The starting design was a nanobody (VHH) directed at a LytTR family DNA-binding domain-containing protein from Spirosomataceae.

Target: MESYSSYSVKQATRATAASYSPTLQGTDIAIYIMGQIQWLSPDEITCLEGEGNYTYVYTCRGKRFLVSRTLKSLTEHLNDTFLRVHKSYIVNTGYIVDRIDDDRVIRLVCGKEVVVARRKIKEIAELLNLYQGRISA

Starting binder: QVQLVETGGGLVQPGGSLRLSCAASGFAIFGLPMGWARQVPGKGLEWVSRIAAVDYAQYQDSVKGRFTISRDNAKSTVYLQMNSLKPEDTAVYYCAKIGFSGLKLIVLWGQGTQVTVSS

All structures and changes in binding described here came from prediction, not measurement. Residues are numbered sequentially along each chain, without an antibody scheme.

The binder's CDR3 laid F100, L103 and L105 across a largely nonpolar target surface that included L83, L127, L130 and Y131, while its K97 paired with target D80. CDR1 lay against target L24, Q25, D43 and T81, and CDR2 reached target G94, Y95 and Q132. The framework added contacts near the target's N terminus. Each variant was compared with the parent sequence, meaning the best design up to that point.

## Variant 1: CDR3

F100->K + K104->L was predicted to impair binding severely. Binder F100 had rested against target T81, L83, T93, L127 and Y131, whereas binder K104 only grazed L127. The variant could not be placed reliably. A charge in the ring's nonpolar site was the likelier cause, though the mutations were not separated.

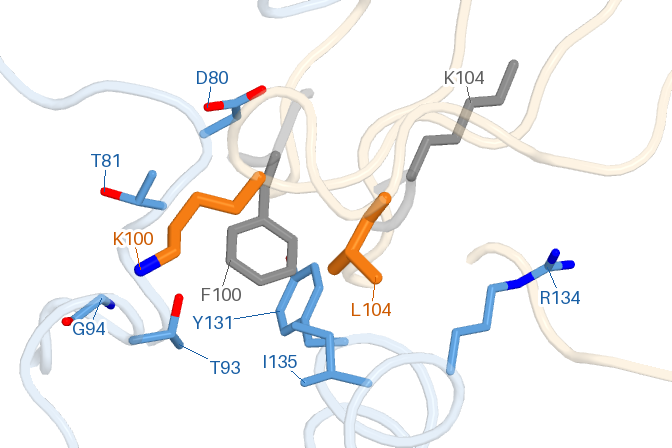
F100->K + K104->L is shown near target D80, T81, T93 and Y131, with old side chains in gray, new ones in orange and target residues in blue. Only one of the repeated predictions is pictured each time, with dashes for its possible hydrogen bonds; the discussion ignores those that don't recur across predictions.

## Variant 2: CDR1 and CDR3

For F30->M + L105->K, the prediction was greatly impaired binding. Binder F30 had touched target D43, and binder L105 had nestled among target A12, L130 and Y131. No dependable pose emerged. Lysine is costly to withdraw from water and probably suited the leucine's site poorly, but the methionine may also have contributed.

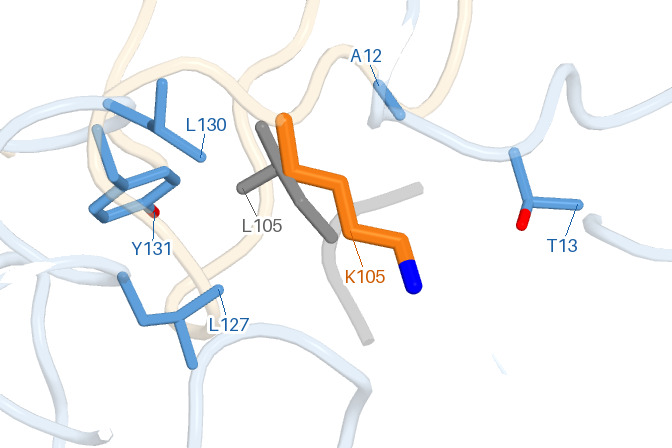
L105->K is laid onto the parent's pose beside target A12, T13, L130 and Y131.

## Variant 3: CDR1

P33->I was predicted to improve binding greatly. Proline had contacted target T81, G94 and Y131, and isoleucine kept the first two. The binder shifted, and the backbones of its F30 and G31 gained hydrogen bonds to target Q25 and N79, respectively, while its A53 lost one to target G94. Removing proline's backbone constraint may have let CDR1 settle more favorably. This variant became the parent sequence.

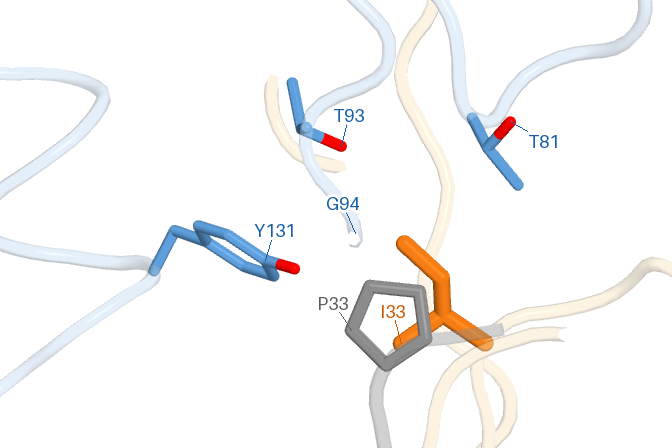
P33->I appears with target T81, T93, G94 and Y131.

## Variant 4: CDR2 and CDR3

A53->R + L103->W sharply impaired predicted binding. Binder L103 had fitted against target L83, E123, I124 and L127, but tryptophan lay elsewhere, by target R84, V85, H86, A117 and K120. Arginine gave up alanine's contact with target D43 and scarcely reached G94. Either larger side chain could have displaced the binder, which lost hydrogen bonds to target Q25.

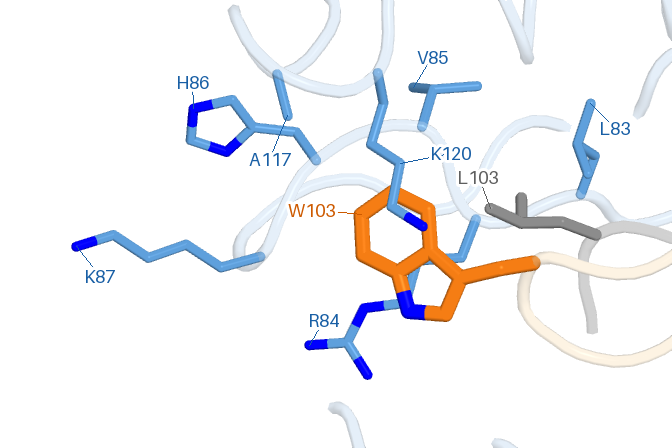
L103->W is drawn with target L83, R84, V85, H86, A117 and K120.

## Variant 5: CDR1

L32->Y was expected to impair binding markedly. Leucine had leaned on target L24, whereas tyrosine hydrogen-bonded to that residue's backbone and met target N79 and T81. The pose moved, and binder A28 and F30 lost their backbone bonds to target Q25. The ring's new contacts apparently did not repay the disturbance to the loop.

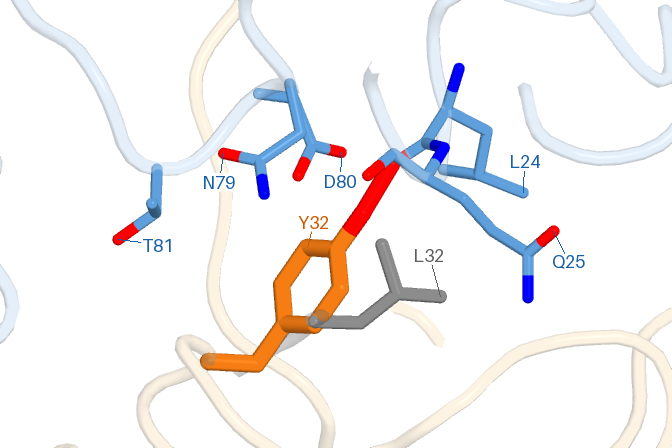
L32->Y is shown with target L24, Q25, N79 and T81.

## Variant 6: CDR3

With G99->Y, modelled binding was heavily impaired. Glycine had only brushed target D80, and the variant had no trustworthy pose from which to read contacts. There may have been too little room for an aromatic ring next to binder F100.

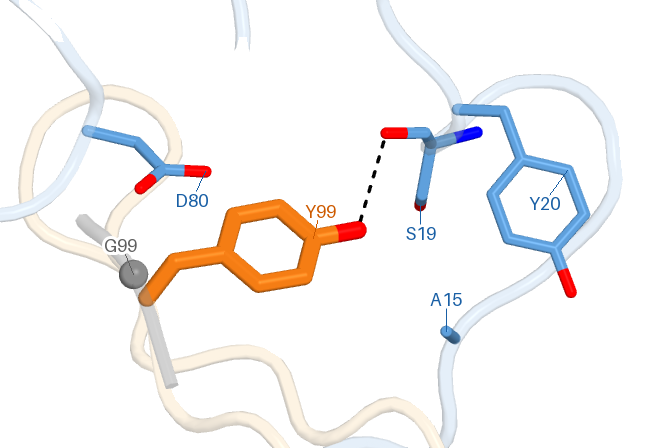
G99->Y appears with target A15, S19, Y20 and D80.

## Variant 7: CDR2 and CDR3

Y56->F + L103->D was predicted to impair binding by a wide margin. Binder Y56 had covered target Y95, V97, V109 and A137, but phenylalanine held no lasting contact in the shifted pose. Aspartate lost leucine's contacts with target L83, I124 and L127 and brought a negative charge close to target E123. Repulsion and lost packing were both plausible causes.

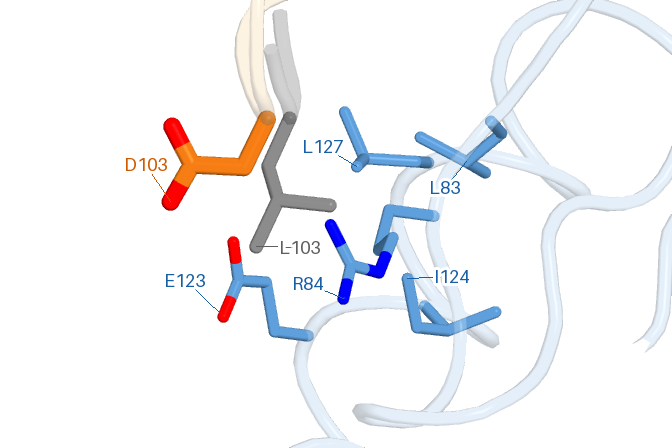
L103->D is drawn with target L83, E123, I124 and L127.

## Variant 8: CDR1 and CDR2

G31->N + V54->F impaired predicted binding. Asparagine kept the backbone bond to target N79 and added contacts with target Q25 and D43, although binder F30 lost its bond to Q25. Valine had touched target C60 and Y95, and phenylalanine exchanged Y95 for the acidic D43 and E44. These may have been poor partners for a large nonpolar ring, but neither mutation was tested alone.

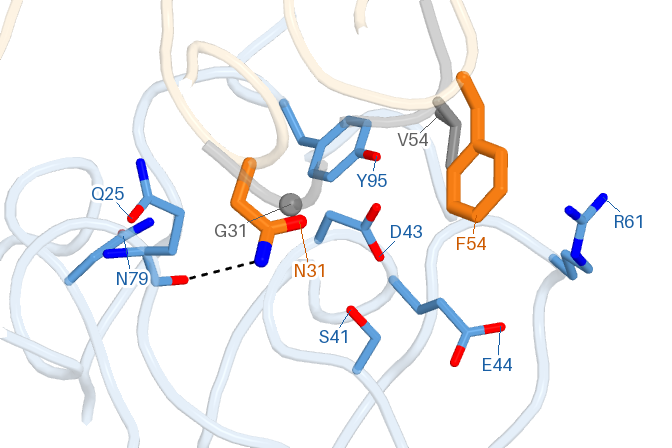
G31->N + V54->F is shown with target Q25, D43, E44, N79 and Y95.

## Variant 9: CDR1

G31->R was computed to impair binding severely. Arginine formed a salt bridge with target D43, but the binder moved and lost the backbone bonds from its positions 30 and 31 to target Q25 and N79. The loop's fit around glycine seemed to matter more than the added charge pair.

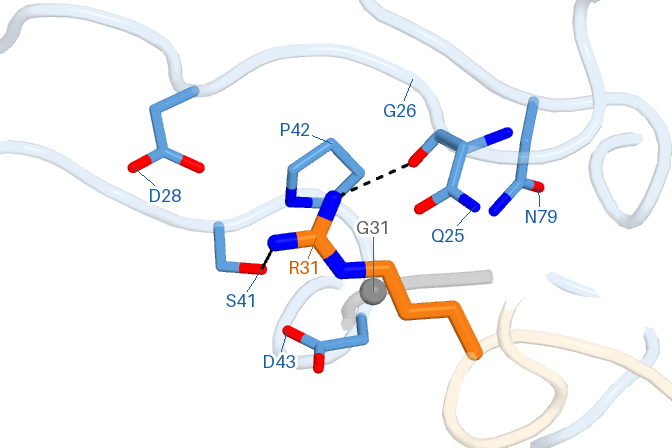
G31->R appears with target Q25, D28, D43 and N79.

## Variant 10: CDR2

The prediction for Q58->N was impaired binding. Glutamine had hydrogen-bonded to the backbone of target I96 and lain along target I135, S136 and A137. Asparagine, one methylene shorter, bonded to the backbone of target Q132 instead. The shorter reach may have driven the accompanying shift, which cost CDR1 contacts with target Q25 and N79.

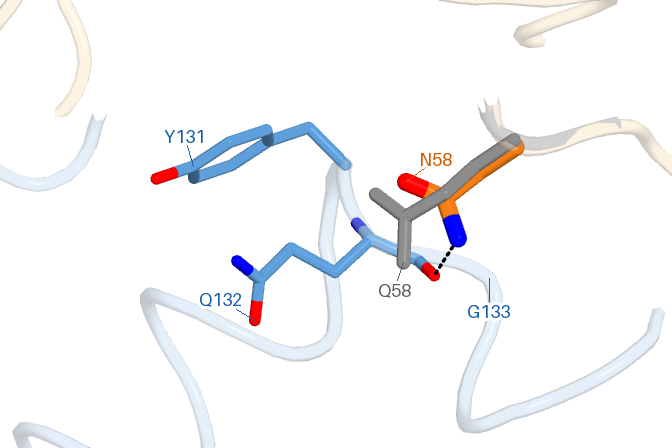
Q58->N is shown near target Y131, Q132 and G133, with the parent laid onto the new pose.

## Variant 11: CDR1 and CDR3

F30->S + V107->E was predicted to impair binding greatly. Serine traded phenylalanine's contacts with target Q25 for a hydrogen bond to target D43. Binder V107 had paired backbone to backbone with target T13 and A15, whereas glutamate hardly met T13. Valine favors an extended backbone and may have supported that pairing, although the losses at either site could have mattered.

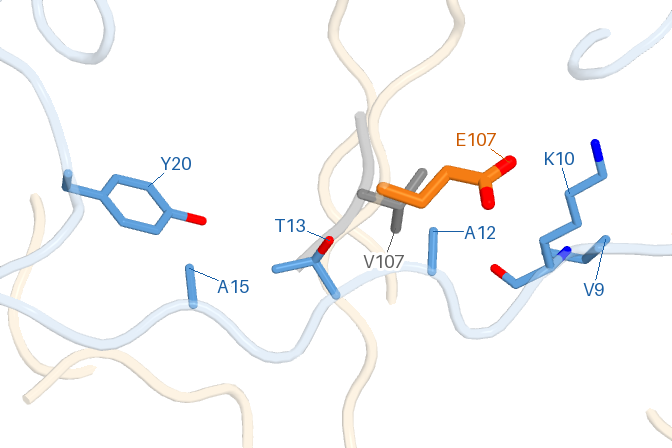
V107->E is drawn with target V9, A12, T13 and A15.

## Variant 12: CDR1 and CDR3

F30->K + K97->R improved predicted binding. Binder K30 retained the backbone bond to target Q25 and added a salt bridge to target D43. Binder R97 preserved lysine's contacts with target D80 and Y20 and added a hydrogen bond to Y20. Together these gains apparently outweighed losses elsewhere, including the bond from binder A28 to Q25. Both mutations passed into the parent sequence, their separate contributions unknown.

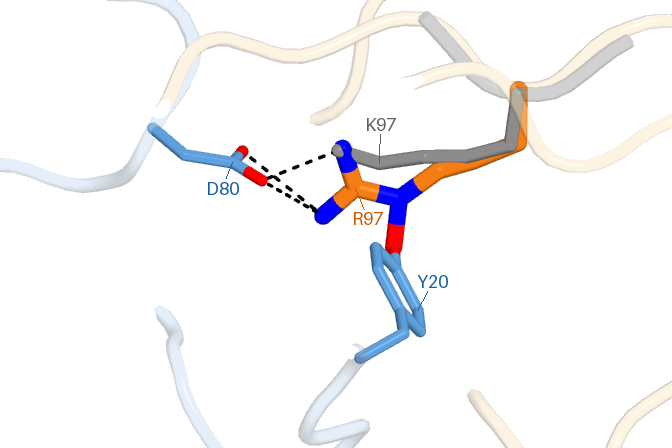
K97->R appears with target Y20 and D80.

## Variant 13: CDR2 and CDR3

A53->G + G99->N was predicted to improve binding. Alanine had pressed on target D43, which glycine only skimmed, while asparagine made fuller contact with target D80 than its predecessor had. Binder A28 regained its bond to target Q25, though binder G31 lost its bond to target N79. A modest polar side chain may have fitted at position 99 where tyrosine did not, but the benefit could equally have come from position 53. Both mutations were carried forward.

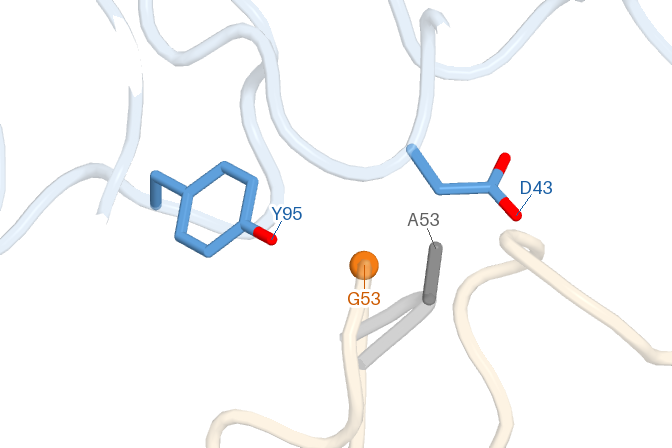
A53->G is shown with target D43 and Y95.

## Variant 14: CDR1 and CDR2

With K30->S + V54->A, computed binding was impaired. Both positions kept their backbone bonds, to target Q25 and Y95 respectively. However, serine gave up the salt bridge to target D43, and alanine touched target E44 but no longer D43. Reduced contact with this acidic patch was a likely cause, though the pose also shifted.

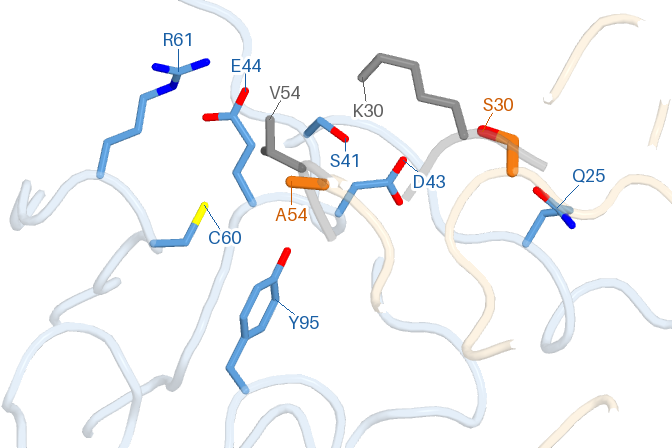
K30->S + V54->A is drawn with target Q25, D43, E44 and Y95.

## Variant 15: CDR2

A57->T left predicted binding essentially unchanged. Alanine had made no persistent contact, and threonine only just reached target A137, consistent with a position at the interface's edge. The parent sequence was retained.

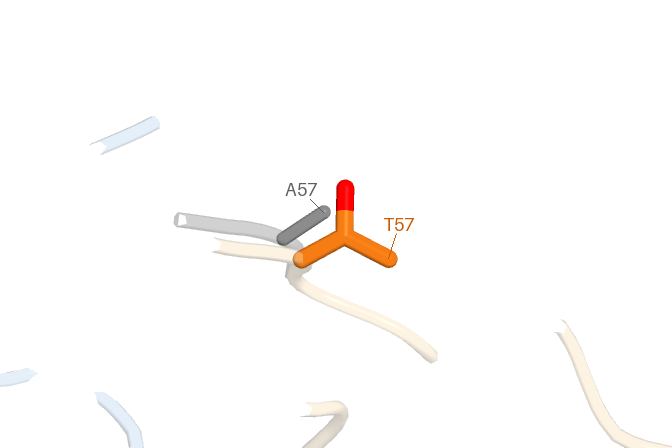
A57->T is shown with no target residue near enough to draw.

## The resulting design

The best design was variant 13, which carried F30->K + P33->I + A53->G + K97->R + G99->N. Its interface was modelled with confidence, and its predicted binding was greatly improved over the start.

Final binder: QVQLVETGGGLVQPGGSLRLSCAASGFAIKGLIMGWARQVPGKGLEWVSRIAGVDYAQYQDSVKGRFTISRDNAKSTVYLQMNSLKPEDTAVYYCARINFSGLKLIVLWGQGTQVTVSS

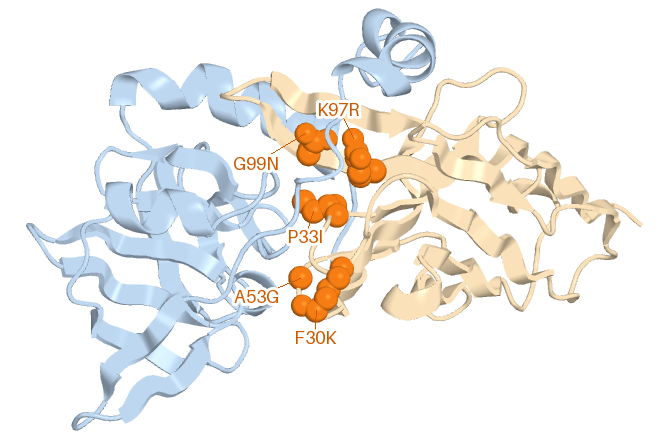
The final complex is shown with the target in pale blue, the binder in pale orange and side chains that differ from the start as orange spheres.

## What the target asked of a binder

The predictions favored a nonpolar CDR3 core, with binder F100, L103 and L105 on the target surface around L83, L127, L130 and Y131. Beside it, they favored positive side chains at binder positions 30 and 97, facing target D43 and D80, and isoleucine at 33 against target T81 and G94. Glycine at 53 and asparagine at 99 were favored as a pair. In CDR2, the preferred design kept a compact V54, an aromatic Y56 over target Y95, V97 and V109, and a Q58 long enough to reach the backbone of target I96.

The predictions argued against charges at binder positions 100, 103, 105 and 107, and against large residues at 53, 54 and 103, although that evidence came from paired mutations. Single mutations disfavored bulky replacements at 31, 32 and 99. A new hydrogen bond or salt bridge was not enough in itself, and variants that gained one while pulling the CDR1 backbone away from target Q25 were predicted to bind less well.